# Tuning a nanobody against a Maribacter racemase family protein

The target is an aspartate/glutamate racemase family protein from Maribacter. Its site is mostly helical, with acidic residues beside a hydrophobic patch and basic residues along another edge.

Target sequence: MTRVGVLGTTGTILAKVYPEVLSKYGIEVIQPSEDIQDLFVHPSIYDTRYGIKAFSNPVHQKAKENLSMAATYLSRKGAQAVILGCTEIPLAIQYEKIENSLIIDATTVLASALIRESKKMEQLV

Starting binder, a 125-residue nanobody: QVQLQESGGGLVQAGGSLRLSCAASGRTFEIDLMGWFRQAPGKEREFVATIVLSGGRAYYTDSVKGRFTISRDNAKNTVYLQMNSLKPDDTAVYYCAAARAKYFDHKDENNVDYWGQGTQVTVSS

Folding the sequences together gives this model.
């Protein structure tokens, strides 16, 4: 896997958090264009009329549709997987694939890694 | 649905200024972009400016850059067009326009979902 897309907060995208880390391992990171971030991703999290921070149980249909459109954009740019890089986006994207790309929830990956590390520490004692 | 109400048009001397306002009401979560088109007598309606409501990114046609500024007040669901250094060529009916975000081309009038009734701006020499 050499190309991954990232959906995240505008701050995470502008700071290039994922490209700076993953490039060290030969992984190209595809981030949303400014227009995709500004029109589809950012407001789906933060817009007070429909964003996930305002409406999370259930998530507003406009946020779900817009985030799926952004994930599709990254898949069509050649991402083999799309990383959900904040805690809000998994509430709107609960499927495991979009087109030919895997969906990877960073929160779930972190939780699984912590459980594995906890079990390693038990075995060492 | 969404209703748009313009105000602020009028007669002004060349070199003067006007500020147009457009207030949106109704189901305002349906729109992501607001802006202005204008139509001079005998000409096609043309794009002037648009603003992304969530993030505030603004776009302008070349002939108004540096003279016109679009802004928004999301609490009032209102956008403004500050028009400075007005020229006789700016004489037109100015239409407020609103749209839901689409993959692209927010400058194309065929992608506008809602129109105001228009307000006349006349710039005398």
């Amino acid at each position: 896997m050499t190309r991954v897309g990232v959906l995240g907060t505008t701050g995470t995208i502008l700071a290039k958090v994922y490209p700076e880390v993953l490039s060290k391992y030969g992984i190209e990171v595809i981030q949303p264009s400014e227009d995709i971030q500004d029109l589809f991703v950012h407001p789906s999290i933060y817009d007070t009329r429909y964003g996930i921070k305002a409406f999370s149980n259930p998530v507003h249909q406009k946020a779900k549709e817009n985030l799926s459109m952004a994930a599709t954009y990254l898949s069509r740019k050649g991402a083999q997987a799309v990383i959900l890089g904040c805690t809000e986006i998994p509430l709107a994207i609960q499927y495991e694939k979009i087109e030919n790309s895997l969906i990877i929830d960073a929160t779930t990956v972190l939780a699984s890694a912590l459980i594995r590390e906890s079990k390693k520490m038990e075995q060492l004692v | 649905q969404v209703q748009l109400q313009e105000s602020g048009g009028g007669l002004v001397q060349a070199g003067g200024s006007l500020r147009l306002s457009c207030a949106a009401s109704g189901r305002t979560f349906e729109i992501d972009l607001m802006g202005w088109f204008r139509q001079a007598p005998g000409k096609e309606r043309e794009f002037v400016a648009t603003i992304v409501l969530s993030g505030g990114r603004a776009y302008y046609t070349d002939s108004v850059k540096g003279r016109f500024t679009i802004s928004r007040d999301n609490a009032k669901n209102t956008v403004y067009l500050q028009m400075n250094s007005l020229k006789p060529d700016d004489t037109a009916v100015y239409y407020c326009a609103a749209a839901r975000a689409k993959y692209f081309d927010h400058k194309d009038e065929n992608n506008v979902d809602y129109w105001g009734q228009g307000t006349q701006v006349t710039v005398s020499s």

Numbering is sequential along each chain and follows no antibody scheme. Every structure and outcome here comes from computation, with nothing measured in a lab.

## 1. F29H and S54A

In the starting binder, F29 of CDR1 rests against target R49 and H60, with a backbone hydrogen bond to K62. Binder S54 of CDR2 touches target P43. Is the predicted effect of F29H with S54A on affinity enhancing, neutral or detrimental?

Result: Detrimental. No reliable pose emerges, so contacts cannot explain the loss.

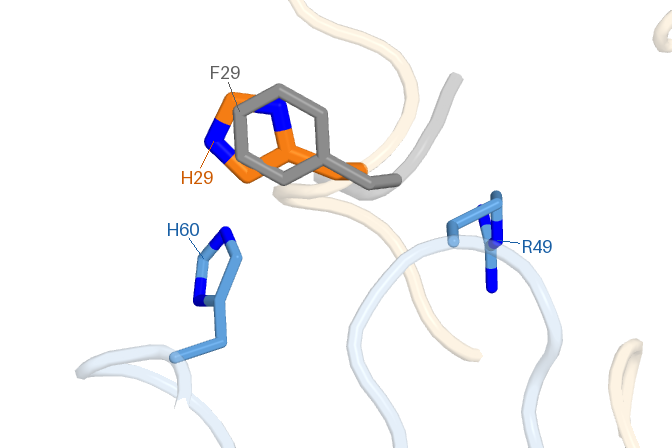
Binder F29H near target R49 and H60, with the old side chain gray, the new one orange and target residues blue. In every panel, a dashed line is a polar contact in that particular model; some don't hold up in repeat predictions, and the text doesn't count them.

## 2. V52F, K102E and Y103W

Binder V52 touches target L39. In CDR3, K102 grazes target F40, while Y103 lies against target I36 and M69 and hydrogen-bonds to the M69 backbone. Is the V52F, K102E, Y103W variant predicted to bind more tightly than the running best?

Result: No; modelled binding is weaker. The pose is uncertain, though the larger aromatics may crowd the site.

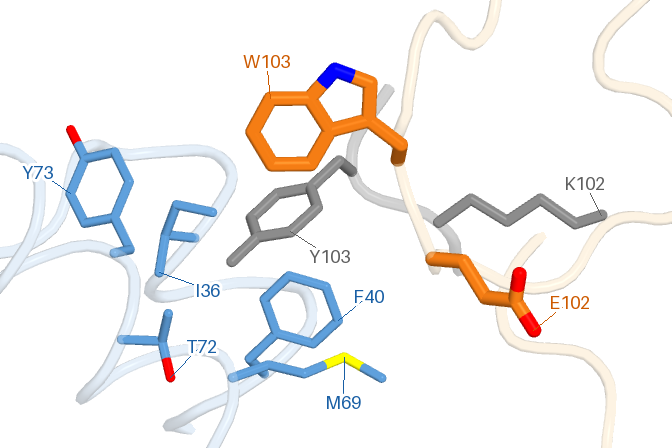
Binder Y103W and K102E near target I36, F40 and M69.

## 3. F29V and V52H

Binder F29 leans on target R49 and H60, and binder V52 on target L39. What happens to predicted binding with F29V and V52H?

Result: It improves, and this becomes the running best. V29 meets target Y50 and keeps the backbone bond to K62, while H52 spans target D35, D38 and L39. Binder Y103 loses its contacts with target I36 and M69. The new packing may outweigh that loss, but neither mutation can be credited alone.

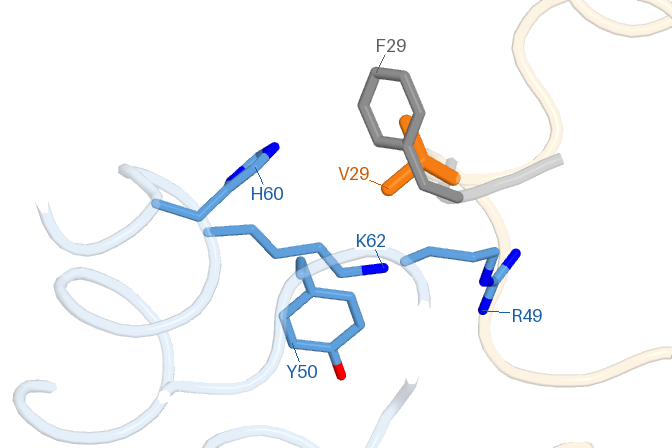
Binder F29V near target R49, Y50, H60 and K62.

## 4. F104E

Binder F104, in CDR3, has no lasting contact with the target. Is the binder with F104E predicted to be weaker or stronger?

Result: Stronger, and F104E is carried forward. E104 makes no stable contact either, but neighbouring Y103 regains target I36 and the M69 backbone bond, and adds F40. The benefit is probably indirect: a water-friendly glutamate may help the loop seat its tyrosine.

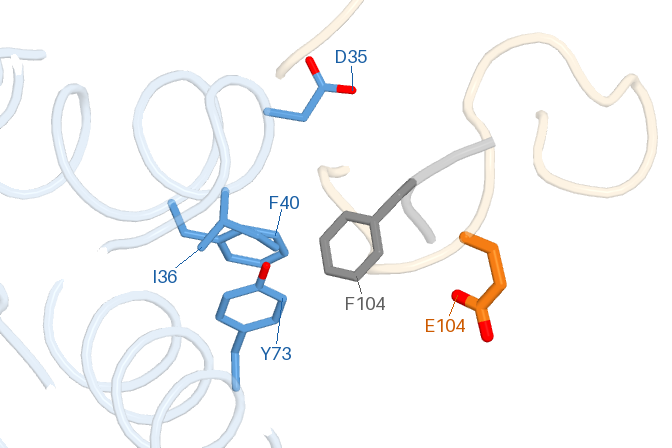
Binder F104E with target D35, I36, F40 and Y73.

## 5. E30W and I31F

In the binder's CDR1, E30 brushes target K62, and I31 makes a backbone hydrogen bond to target R49. How would you classify the computed effect of E30W with I31F: enhancing, neutral or detrimental?

Result: Strongly detrimental. The binder cannot be placed reliably. Bulky rings may distort CDR1, though no contacts confirm this.

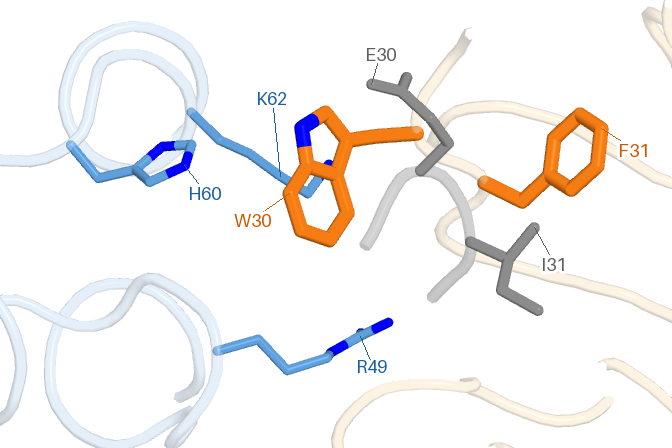
Binder E30W and I31F near target R49, H60 and K62.

## 6. D32S, G55R and H106K

Binder D32 forms a salt bridge with target K62. G55 in CDR2 skims target D38, and H106 in CDR3 holds no consistent contact. Should we expect D32S, G55R and H106K to give tighter binding than the running best?

Result: No; predicted binding is far weaker. R55 touches target H42 and forms a salt bridge with D38, and binder K106 pairs with target D35. Yet target K62 loses both its salt bridge and its bond to the backbone of binder V29. New charge pairs evidently do not guarantee a gain.

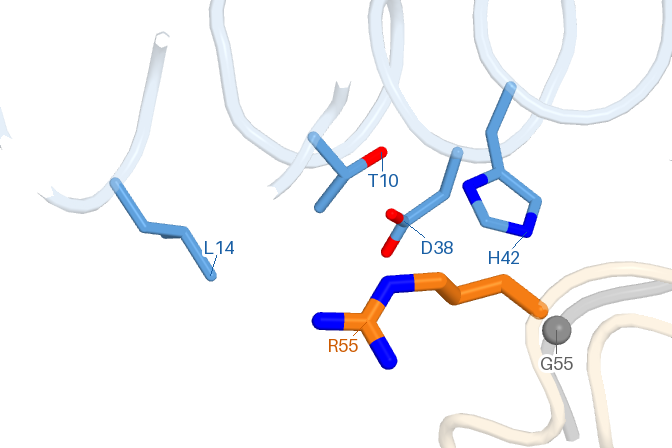
Binder G55R near target T10, L14, D38 and H42.

## 7. V29L, K102G and H106V

Binder V29 touches target Y50 and bonds through its backbone to K62. Binder K102 only grazes target F40, and binder H106 has no regular partner. Where does modelled binding go with V29L, K102G and H106V?

Result: It gets much weaker. With no dependable pose the cause is unclear, although glycine could loosen CDR3 beside Y103.

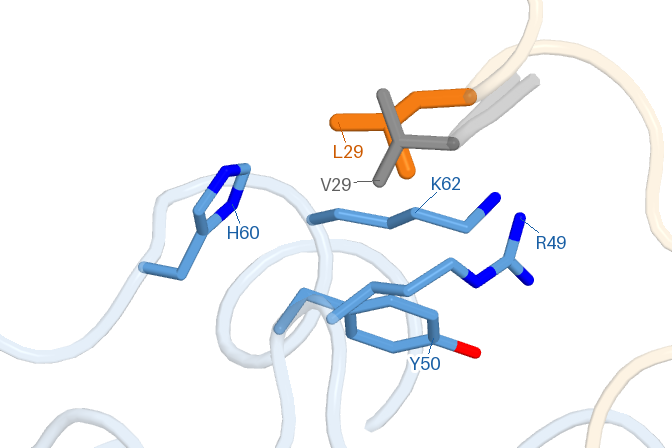
Binder V29L near target R49, Y50 and K62.

## 8. V29M, I31E and D32E

Along the binder's CDR1, V29 contacts target Y50 and K62, I31 bonds through its backbone to target R49, and D32 pairs with target K62. Weaker or stronger in prediction: the binder with V29M, I31E and D32E?

Result: Much weaker, with no trustworthy pose. Longer side chains and extra charge may disturb the loop's fit.

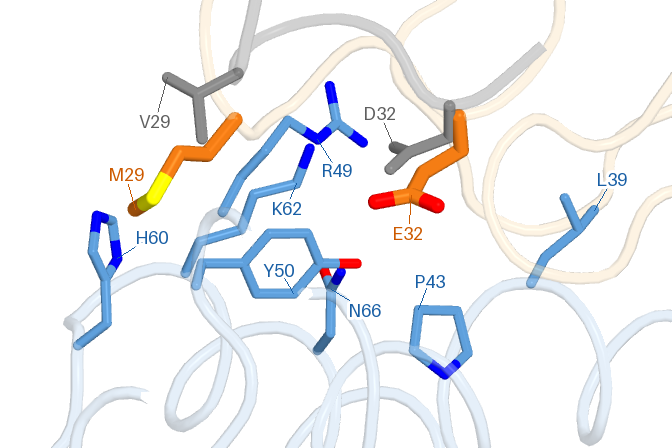
Binder V29M and D32E, laid onto the earlier design's pose, near target R49, Y50 and K62.

## 9. V29W, L33G and Y59L

Binder V29 sits against target Y50, and binder L33 against target L39. Y59 in CDR2 hydrogen-bonds to target D35. Are V29W, L33G and Y59L together enhancing, neutral or detrimental for predicted affinity?

Result: Severely detrimental. The complex is too uncertain to inspect. Leucine cannot supply tyrosine's hydrogen-bonding hydroxyl, and tryptophan may be too large, but the blame cannot be divided.

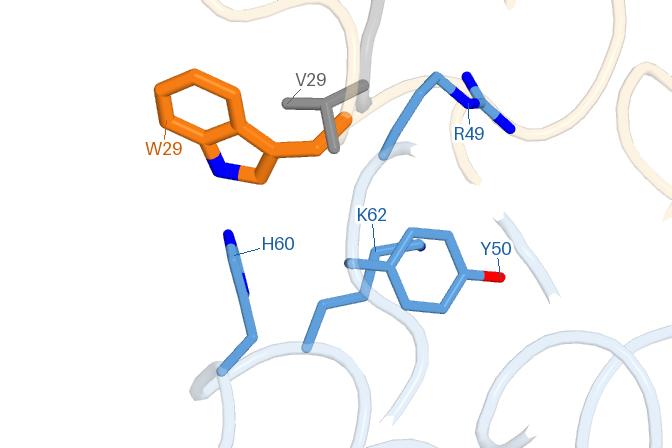
Binder V29W near target R49, Y50 and H60.

## 10. D32S, H52I and G55R

Binder D32 pairs with target K62. Binder H52 touches target D38 and L39 and hydrogen-bonds to D38, which binder G55 scarcely reaches. Does the D32S, H52I, G55R variant bind more tightly than the running best in the prediction?

Result: Yes, it is predicted to bind more tightly, and all three mutations are kept. I52 lies across target D35, D38 and L39. R55 reaches target T10 and H42 and forms a salt bridge with D38, whose backbone now bonds to binder S54. S32 just brushes target L39.

Elsewhere, binder V29 gains packing against target R49 and K62, binder T28 and I31 lose their backbone bonds to R49, and binder Y103 leaves target I36. Variant 6 also contains D32S and G55R, so the contrast points to having I52, avoiding K106, or both.

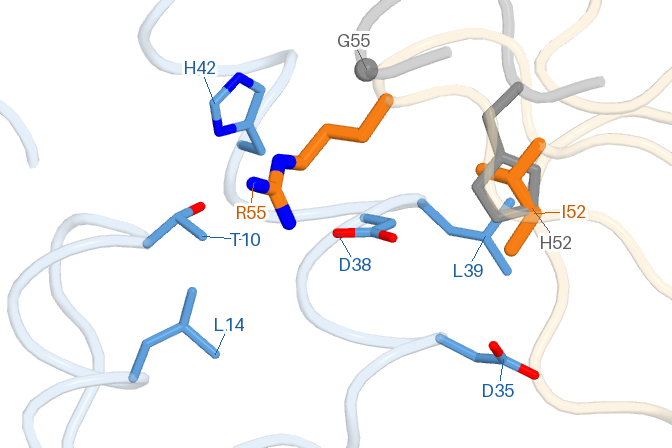
Binder H52I and G55R near target T10, D35, D38, L39 and H42.

## 11. I52L

Binder I52 covers target D35, D38 and L39. Is computed binding weaker or stronger with I52L?

Result: Far weaker. L52 keeps target D38 and L39 but misses D35. Some contacts form elsewhere, yet binder S54 loses its bond to target D38, and binder V29 its packing against target R49 and K62. Since the two side chains are isomers, shape probably matters here, with isoleucine's branch near the backbone fitting better.

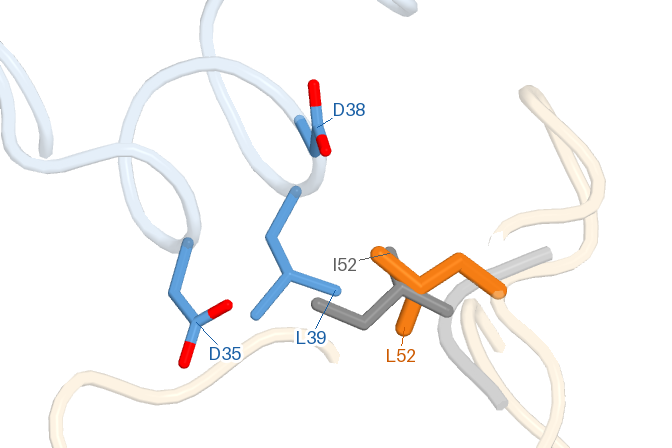
Binder I52L near target D35, D38 and L39.

## 12. S32K

Binder S32 makes only glancing contact with target L39. Would you call S32K enhancing, neutral or detrimental for modelled affinity?

Result: Heavily detrimental. K32 presses against target L39 and F40, close to the positive K62. Binder A101 and Y103 lose target F40, and Y103 also loses its bond to target M69. Charge repulsion and displacement of CDR3 are plausible causes.

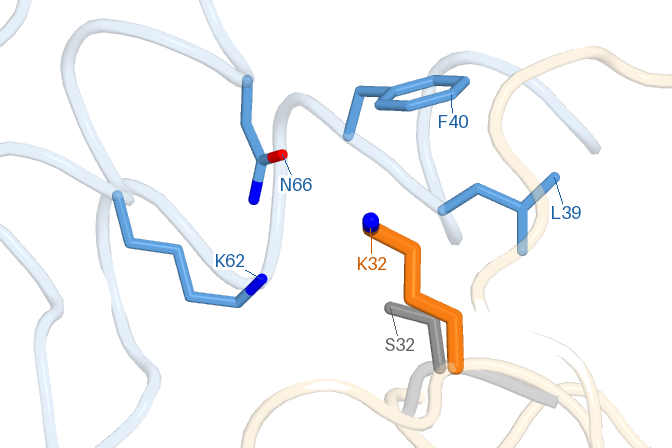
Binder S32K near target L39, F40 and K62.

## 13. S32T and I52G

Binder S32 skims target L39, while binder I52 rests on target D35, D38 and L39. Is the variant with S32T and I52G expected to bind more tightly than the running best?

Result: No; computed binding is much weaker, and no clear pose is found. Glycine removes the side chain that packs against the target helix, a likely cost, though S32T may contribute.

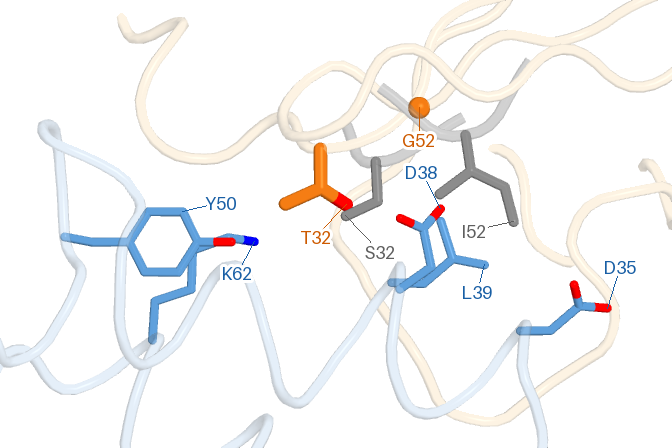
Binder I52G and S32T near target D35, D38, L39 and K62.

## 14. A101P

Binder A101, in CDR3, nestles against target L39 and F40. What happens to predicted binding if we go with A101P?

Result: It is roughly unchanged, and the running best keeps alanine. P101 touches the same residues, suggesting that either compact, nonpolar side chain suits this patch.

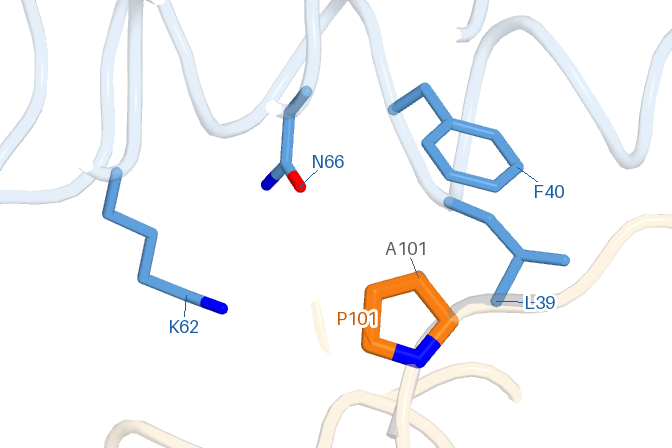
Binder A101P near target L39 and F40.

## 15. L33D

Binder L33, in CDR1, makes hydrophobic contact with target L39. Should we expect a weaker or stronger binder with L33D?

Result: Neither; predicted binding is about the same, and leucine stays. D33 has no persistent target contact, and binder H106 loses a hydrogen bond it makes to target D35 in the running best. Both interactions appear dispensable in this setting.

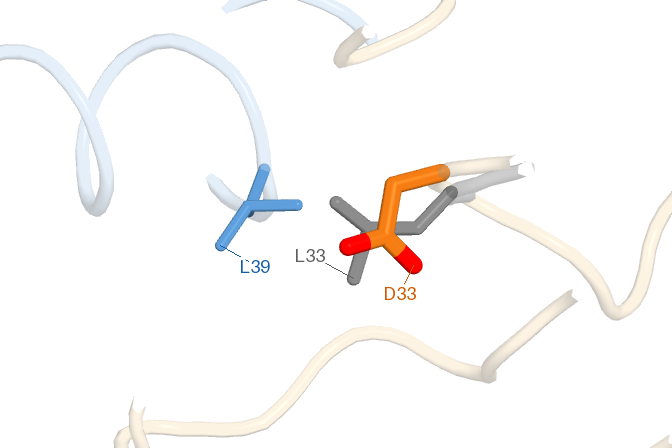
Binder L33D with target L39.

## 16. L33P and A101D

Binder L33 and A101 both touch target L39, and A101 also meets target F40. Is the predicted effect of L33P with A101D enhancing, neutral or detrimental?

Result: Sharply detrimental, with no credible pose. Aspartate may bury a charge against the hydrophobic patch, or proline may distort the CDR1 backbone.

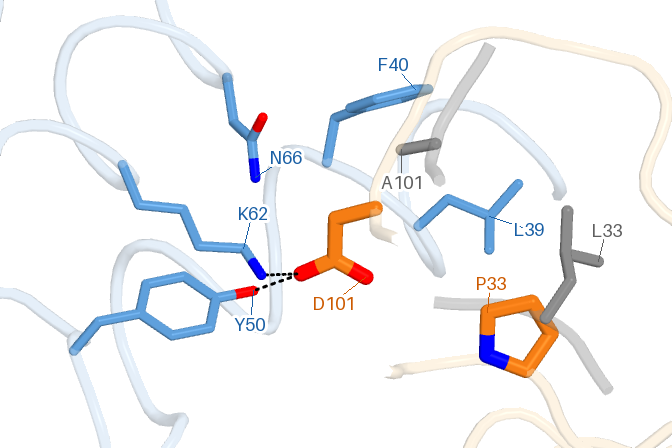
Binder A101D and L33P near target L39, F40 and Y50.

## What this target wants

The overall best is variant 10, which carries F29V, D32S, V52I, G55R and F104E and is predicted to bind far better than the start, with a confidently modelled interface.

Final sequence: QVQLQESGGGLVQAGGSLRLSCAASGRTVEISLMGWFRQAPGKEREFVATIILSRGRAYYTDSVKGRFTISRDNAKNTVYLQMNSLKPDDTAVYYCAAARAKYEDHKDENNVDYWGQGTQVTVSS

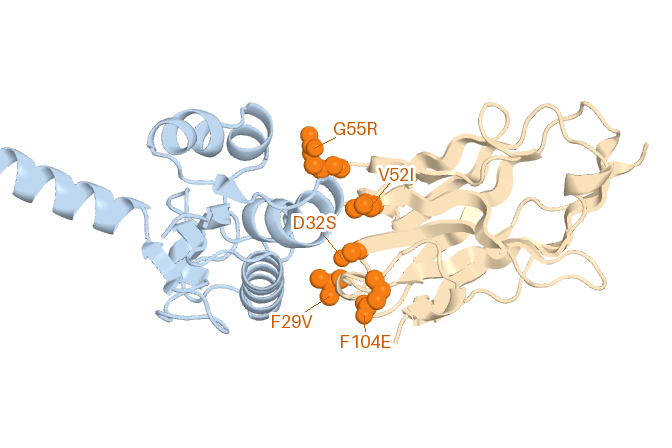
The whole final complex, with the target pale blue, the binder pale orange and side chains that differ from the start as orange spheres.

The predictions favor a CDR2 that matches the target's acidic helix in shape and charge. Binder I52 covers target D35, D38 and L39, where even leucine is a poor substitute. Binder R55 and R57 form salt bridges with target D38, and R57 also with target E34. Binder S54 and Y59 add hydrogen bonds to the target's D38 backbone and D35, though none of these polar residues is tested alone.

In CDR3, they favor a compact, nonpolar residue at 101 against target L39 and F40, and glutamate over phenylalanine at 104. Binder Y103 supplies an aromatic ring against target F40, M69 and Y73, plus a bond to the M69 backbone. In CDR1, the best design has valine at 29 against target R49, Y50 and K62, and a small serine at 32, while position 33 tolerates aspartate.

The predictions argue against lysine at binder position 32. Less certainly, because the mutations come in groups, they also disfavor added bulk in CDR1, glycine or phenylalanine at 52, and aspartate at 101.